# Fitting a nanobody to the FMN reductase RutF

How does one binder satisfy charged side chains, oily surfaces and exposed backbone all at once? That is the problem at this site on RutF, an NADH-dependent FMN reductase from Alphaproteobacteria. One helix carries arginines beside an aspartate, while nearby strands and loops offer nonpolar side chains and peptide groups that need hydrogen-bond partners when buried.

The target sequence: MNMSHTSFTAAGPDEFRMGMRRLAAAVNVISTESDGELYGMLATAVCSVSAEPPTLLVCVNKSASACGPIAESKRFCVNVLSEKQQDLANQFLNVESTRRLDLCNWTRLATGAPAIEGSLVSFDCEVDQVIMSGTHAIFIGRVVVASLPEAASPLLYFDGAYSGMSAVA

The starting nanobody, a VHH of 118 residues: EVKLVESGGGLVQPGGSLRLSCAASGFTLTIEEMGWYRQTPGKQRDLVADISIGGSTNYGDSVKGRFTISRDNTKNTVYLQMNSLKPEDTAVYYCAADVYDGGPIMYWGQGTQVTVSS

Nothing here is measured in a laboratory: the structures are predicted, and each outcome is a computed assessment of the interface. Residues are numbered sequentially along each chain, not by an antibody scheme.

In the starting model, the binder's CDR3 reaches from that helix across to the strands, while acidic residues in CDR1 and CDR2 meet target Arg17 and Arg21. We compare each variant with the working design, the best so far, which at first is the starting nanobody. Every substitution is in the binder.

## Tyr100Phe + Asp101Ser

With Tyr100Phe + Asp101Ser in CDR3, the variant ranks lower. In the working design, Tyr100 lies against target Phe16 and Arg17, Asp101 lies against target Asn61, and both backbones hydrogen-bond to target His136. The variant gives up a phenolic hydroxyl and a carboxylate, but it has no reliable pose, and we cannot separate the two effects.

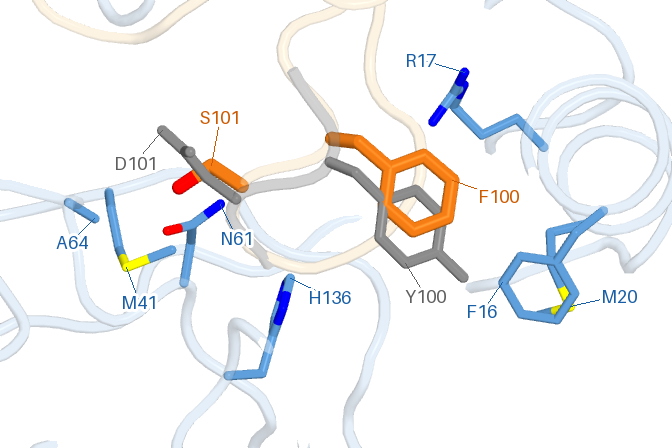
Tyr100Phe + Asp101Ser near target Phe16, Arg17, Asn61 and His136, with old side chains in gray, new ones in orange and target residues in blue. Dashes in these pictures mark polar contacts in a single prediction; a bond that most other predictions lack is treated as absent in the text.

## Tyr100Trp + Met106Gln

Tyr100Trp + Met106Gln is predicted to be deleterious. The first substitution enlarges the ring beside target Phe16 and Arg17, and the second puts a polar amide where methionine meets target Tyr157. Crowding or lost hydrophobic contact could be responsible, though the complex is too uncertain to tell.

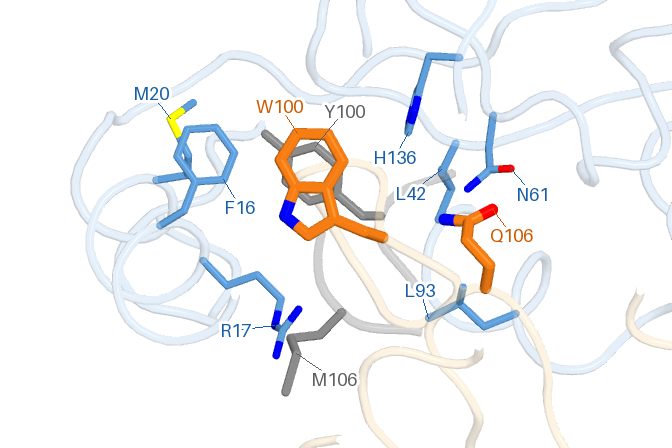
Tyr100Trp + Met106Gln with target Phe16, Arg17, Leu42 and Leu93.

## Tyr100Leu

Tyr100Leu alone is expected to give a weaker binder. Leucine remains hydrophobic, but it lacks the flat face that tyrosine offers to target Phe16 and Arg17. Although the variant cannot be placed with confidence, the result suggests that tyrosine's particular shape and chemistry matter.

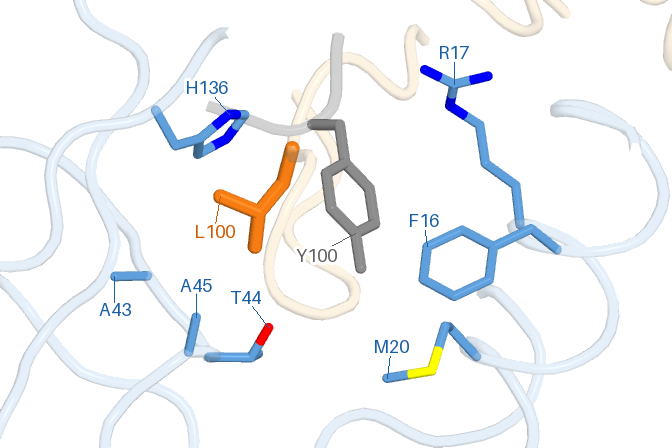
Tyr100Leu laid onto the working design's pose, near target Phe16, Arg17 and Met20.

## Ile105Ala

The modelled interface deteriorates with Ile105Ala. This CDR3 isoleucine nestles among target Val27, Leu42, Thr44, Tyr157 and Tyr162. A lone methyl group probably leaves that largely hydrophobic patch underfilled, although we have no dependable structure of the variant to confirm it.

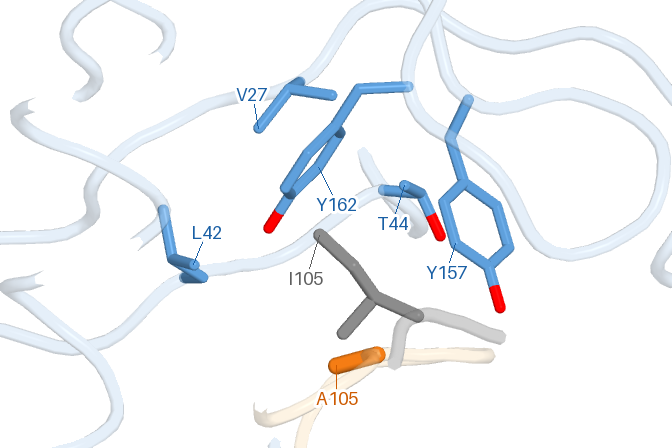
Ile105Ala among target Val27, Leu42, Thr44, Tyr157 and Tyr162.

## Gly103Met

The Gly103Met variant is predicted to bind more weakly. Its pose is uncertain, whereas the original CDR3 glycine just grazes target Thr44, Ala45 and Cys59. Sparse contact need not mean spare room: glycine may allow a close approach, or a backbone turn, that a long side chain prevents.

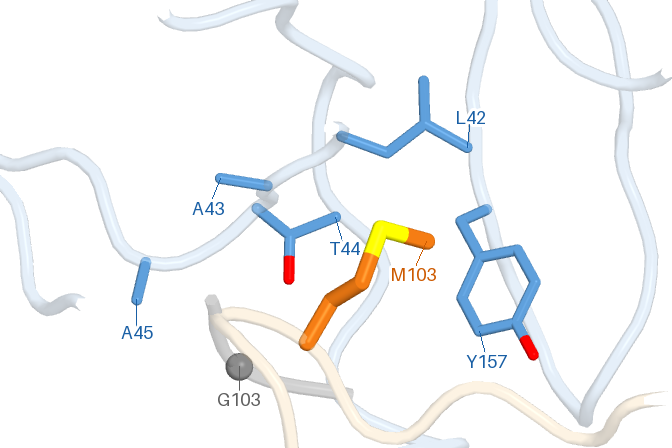
Gly103Met beside target Leu42, Ala43, Thr44 and Ala45.

## Pro104Lys

Pro104Lys ranks below the working design. The CDR3 proline rests on target Met20, and its backbone hydrogen-bonds to target Thr44. Lysine replaces a rigid ring with a flexible cation near an arginine-bearing helix. Either property could interfere, and no trustworthy pose emerges to distinguish them.

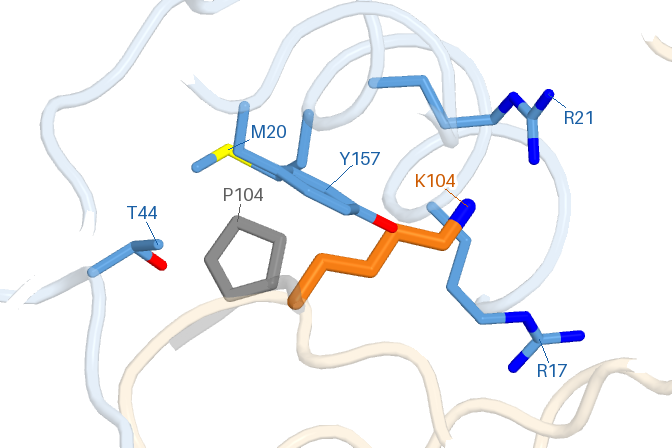
Pro104Lys with target Arg17, Met20, Arg21 and Thr44.

## Gly103Asn + Ile105Val

Together, Gly103Asn + Ile105Val are predicted to be deleterious. Asparagine adds bulk near target Thr44 and Ala45, while valine withdraws a carbon from the hydrophobic patch. Both echo earlier substitutions at these positions, but the binding geometry is unresolved and neither can be singled out.

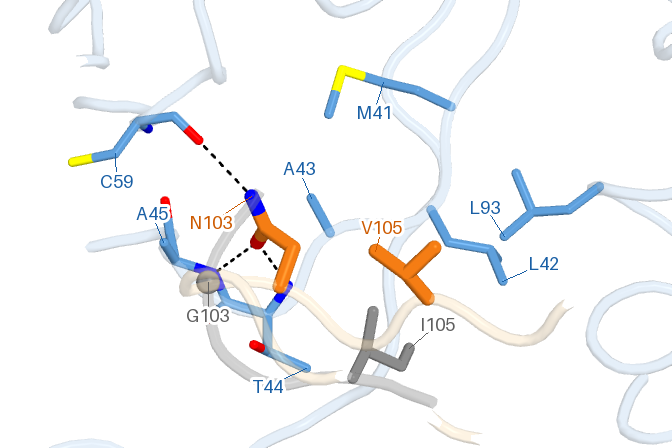
Gly103Asn + Ile105Val near target Leu42, Thr44, Ala45 and Cys59.

## Thr28Tyr + Asp98Tyr

With Thr28Tyr + Asp98Tyr, we expect a weaker binder. Thr28 in CDR1 only brushes target Ser63, and Asp98 in CDR3 sits at the fringe of target Arg17 and Arg21. Two large rings arrive and a potentially useful negative charge leaves. With such faint original contacts and no credible new pose, the cause remains open.

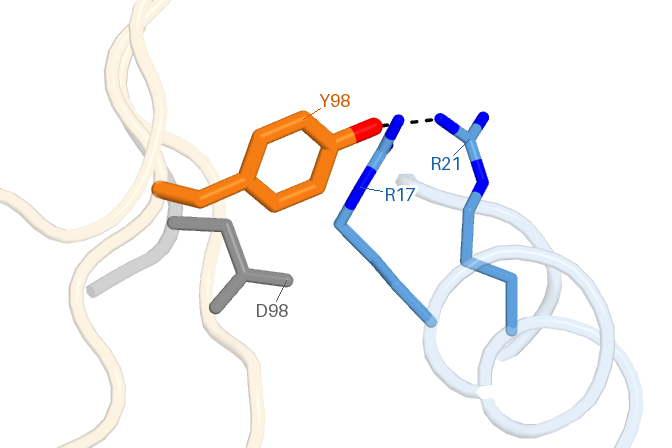
Asp98Tyr beside target Arg17 and Arg21.

## Asp101His + Pro104Gln

Asp101His + Pro104Gln ranks lower. The original residues hydrogen-bond through their backbones, the aspartate to target Asn61 and His136 and the proline to target Thr44. New side chains could disturb the loop shape behind those bonds, but the prediction does not settle on an arrangement.

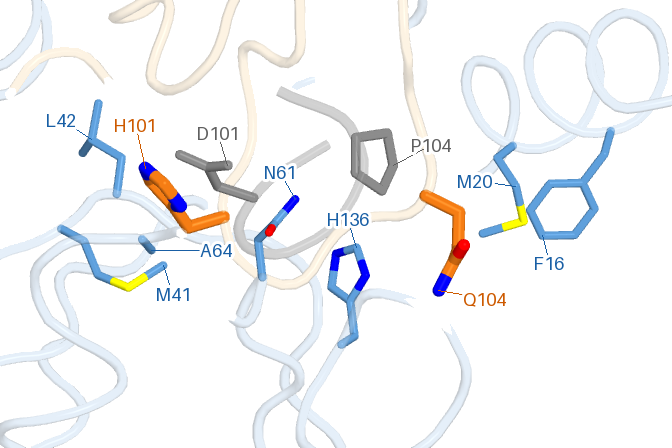
Asp101His + Pro104Gln with target Met20, Asn61 and His136.

## Tyr100Asp + Gly103Phe

When we combine Tyr100Asp + Gly103Phe, the modelled interface deteriorates. Aspartate might attract target Arg17, but it sacrifices the aromatic packing there, and phenylalanine demands space that glycine never needs. These are inferences, since the variant's placement is unreliable. The starting nanobody remains the working design.

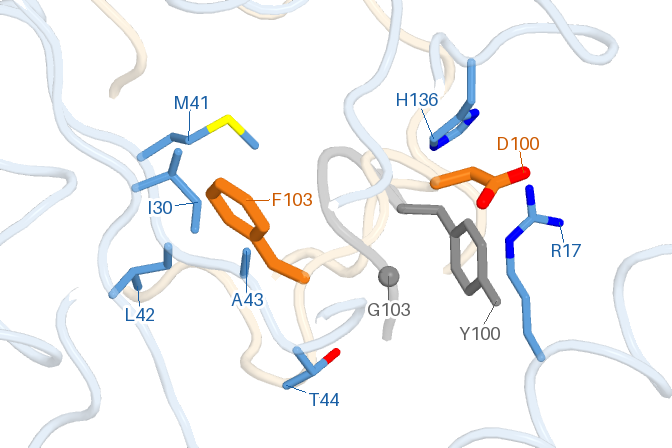
Tyr100Asp + Gly103Phe laid onto the working design's pose, near target Arg17, Leu42, Thr44 and His136.

## Glu32Trp

Glu32Trp, in CDR1, is predicted to be beneficial. Glutamate forms a salt bridge with target Arg17, but it also sits close to the negative charge of target Asp14. Tryptophan keeps the packing against that arginine and removes the repulsion, and its broad ring is well suited to a guanidinium neighbour.

Meanwhile, binder Asp98 takes up a salt bridge with target Arg17, so the arginine still has a partner, which may make the trade worthwhile. Binder Met106 gains a backbone hydrogen bond to target Tyr157, and binder Asp101 shifts its packing from target Asn61 to Met41. We carry Glu32Trp forward.

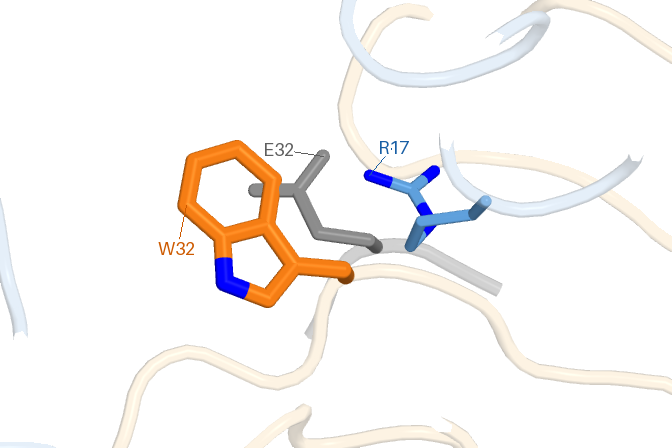
Glu32Trp beside target Arg17.

## Leu29Ser + Ser52Ala

The modelled interface improves with Leu29Ser + Ser52Ala. In CDR1, leucine's packing against target Asn61, Ser63 and Ala64 dwindles to a light touch, and in CDR2, alanine gives up serine's hydrogen bond to target Asp14. Those local losses do not explain the result.

Elsewhere, binder Tyr100 gains contact with target Met20. Binder Asp101 leaves target Met41 to pack against target Asn61 and add a hydrogen bond there, while binder Met106 loses its backbone bond to target Tyr157. Perhaps CDR3 settles more comfortably, though we cannot credit either substitution alone. Both enter the working design.

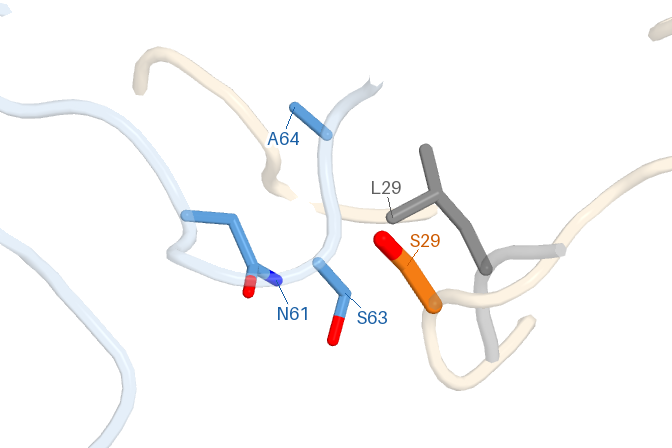
Leu29Ser near target Asn61, Ser63 and Ala64.

## Asp101Ser

Asp101Ser, now by itself, ranks far lower. Serine preserves the backbone pairing with target Asn61 but loses the additional hydrogen bond to it, the packing on target Asn61 and Ala64, and the backbone bond to target His136. Contacts at the binder's N-terminus also rearrange. A short hydroxyl apparently cannot stand in for the carboxylate.

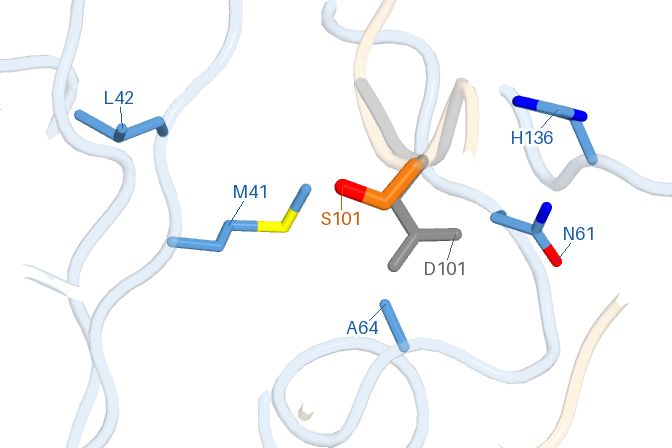
Asp101Ser with target Asn61, Ala64 and His136.

## Pro104Lys, revisited

On the current working design, Pro104Lys is predicted to bind much more weakly. Lysine retains contact with target Met20 and Tyr157 and the backbone bond to target Thr44, and even hydrogen-bonds to the backbone of target Leu23. However, proline's packing against target Arg21 disappears, and binder Tyr107 loses contact with target Leu42. The new bond plausibly cannot repay a looser loop and a positive charge near arginine.

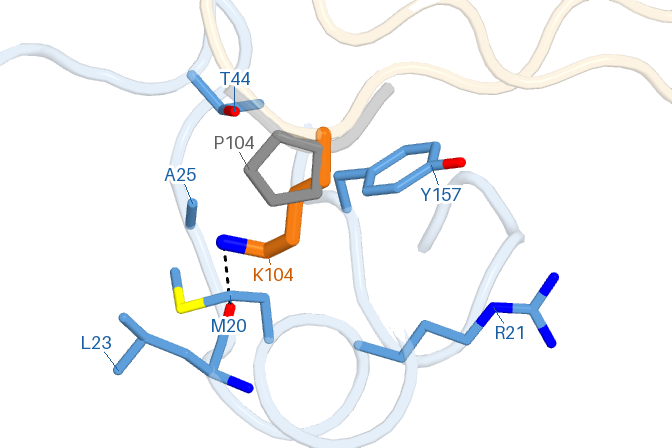
Pro104Lys among target Met20, Arg21, Leu23 and Tyr157.

## Glu33Asp + Ser56Arg

Glu33Asp + Ser56Arg is expected to give a stronger binder. In CDR1, the shorter acid keeps the salt bridges to target Arg17 and Arg21, although it lies near the like charge of target Asp14. In CDR2, where serine has no consistent contact, arginine reaches that same aspartate, packing against it and forming a salt bridge.

Binder Asp50 also regains a bridge to target Arg21, while binder Asp98 loses its bridge to target Arg17 and binder Tyr100 its contact with target Met20. Better charge matching along the helix is a reasonable explanation for the pair as a whole. We keep both substitutions.

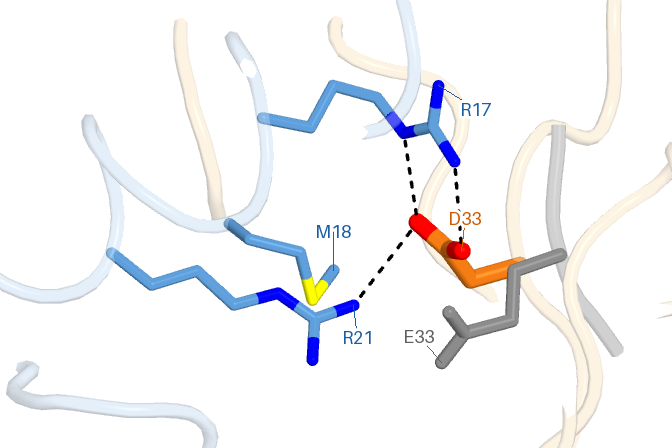
Glu33Asp beside target Arg17, Met18 and Arg21.

## Asp101Leu

With Asp101Leu, the modelled interface deteriorates sharply. Leucine maintains the backbone pairing with target Asn61 and the packing against target Asn61 and Ala64, but its side chain cannot hydrogen-bond. The bonds from binder Ser29 to target Ser63 and from binder Met106 to target Tyr162 also vanish. Taken with the serine variant, this suggests that the position needs both reach and polarity.

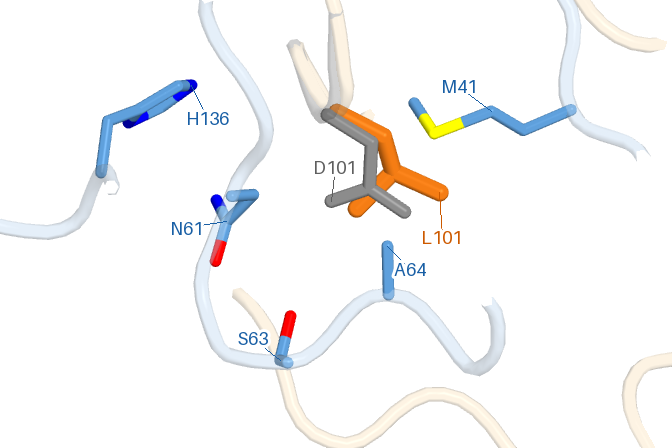
Asp101Leu near target Asn61, Ser63 and Ala64.

## Asp33Tyr + Asp98Gly

Asp33Tyr + Asp98Gly is predicted to be strongly deleterious. In the working design, Asp33 pairs with target Arg17 and Arg21, and Asp98 with target Arg21. Removing both carboxylates probably undermines this charge network, and glycine may also loosen CDR3. No convincing pose is available to apportion the effect.

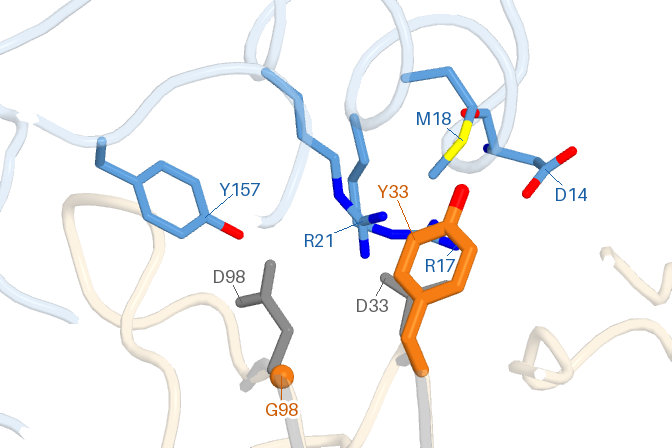
Asp33Tyr + Asp98Gly laid onto the working design's pose, near target Asp14, Arg17 and Arg21.

## Phe27Lys + Asp101His

Phe27Lys + Asp101His ranks far below the working design. Phe27 in CDR1 makes only glancing contact with target Leu93, though it may support its own loop. Histidine replaces the aspartate that hydrogen-bonds to target Asn61. The result fits the other substitutions at position 101, but the pose is uncertain and the lysine may contribute.

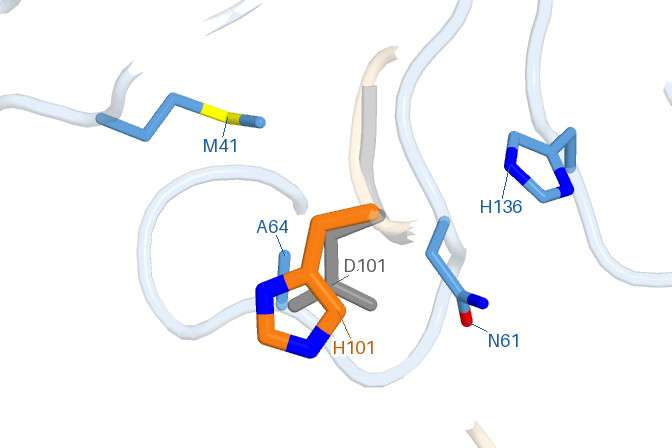
Asp101His with target Met41, Asn61, Ala64 and His136.

## Leu29Ser + Glu32Trp + Glu33Asp + Ser52Ala + Ser56Arg

The best design overall carries these five substitutions. It ranks far higher than the start, and its interface is predicted with confidence.

Its sequence: EVKLVESGGGLVQPGGSLRLSCAASGFTSTIWDMGWYRQTPGKQRDLVADIAIGGRTNYGDSVKGRFTISRDNTKNTVYLQMNSLKPEDTAVYYCAADVYDGGPIMYWGQGTQVTVSS

All five lie in CDR1 and CDR2. In this model, binder Ser29 hydrogen-bonds to target Ser63, and binder Trp32 rests against target Pro13 and Arg17. The framework contributes too, with binder Trp108 meeting target Asn90 and Tyr162.

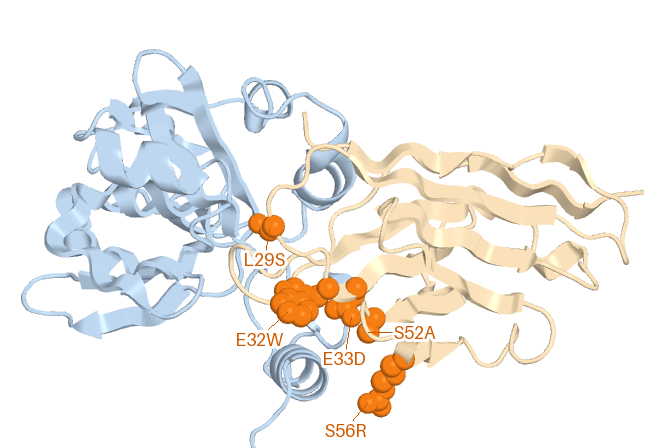
The final complex, with the target in pale blue, the binder in pale orange and side chains that differ from the start as orange spheres.

So what does RutF ask of a binder? In CDR3, the predictions favor tyrosine at 100 against target Phe16 and Arg17, aspartate at 101 bonded to target Asn61, and isoleucine at 105 filling the hydrophobic patch. Between them, they favor keeping the compact Gly102, Gly103 and Pro104 stretch, whose backbone meets target Thr44 and Ala45.

Along the target helix, they favor an aromatic face at binder position 32 and acids at 33, 50 and 98 facing the arginines. Arginine at 56 opposite target Asp14, and small side chains at 29 and 52, are supported only as parts of pairs. The changes to avoid, by these predictions, are bulk at 103, lysine at 104, a smaller side chain at 105, replacement of binder Tyr100 or Asp101, and stripping away the acids that meet target Arg21.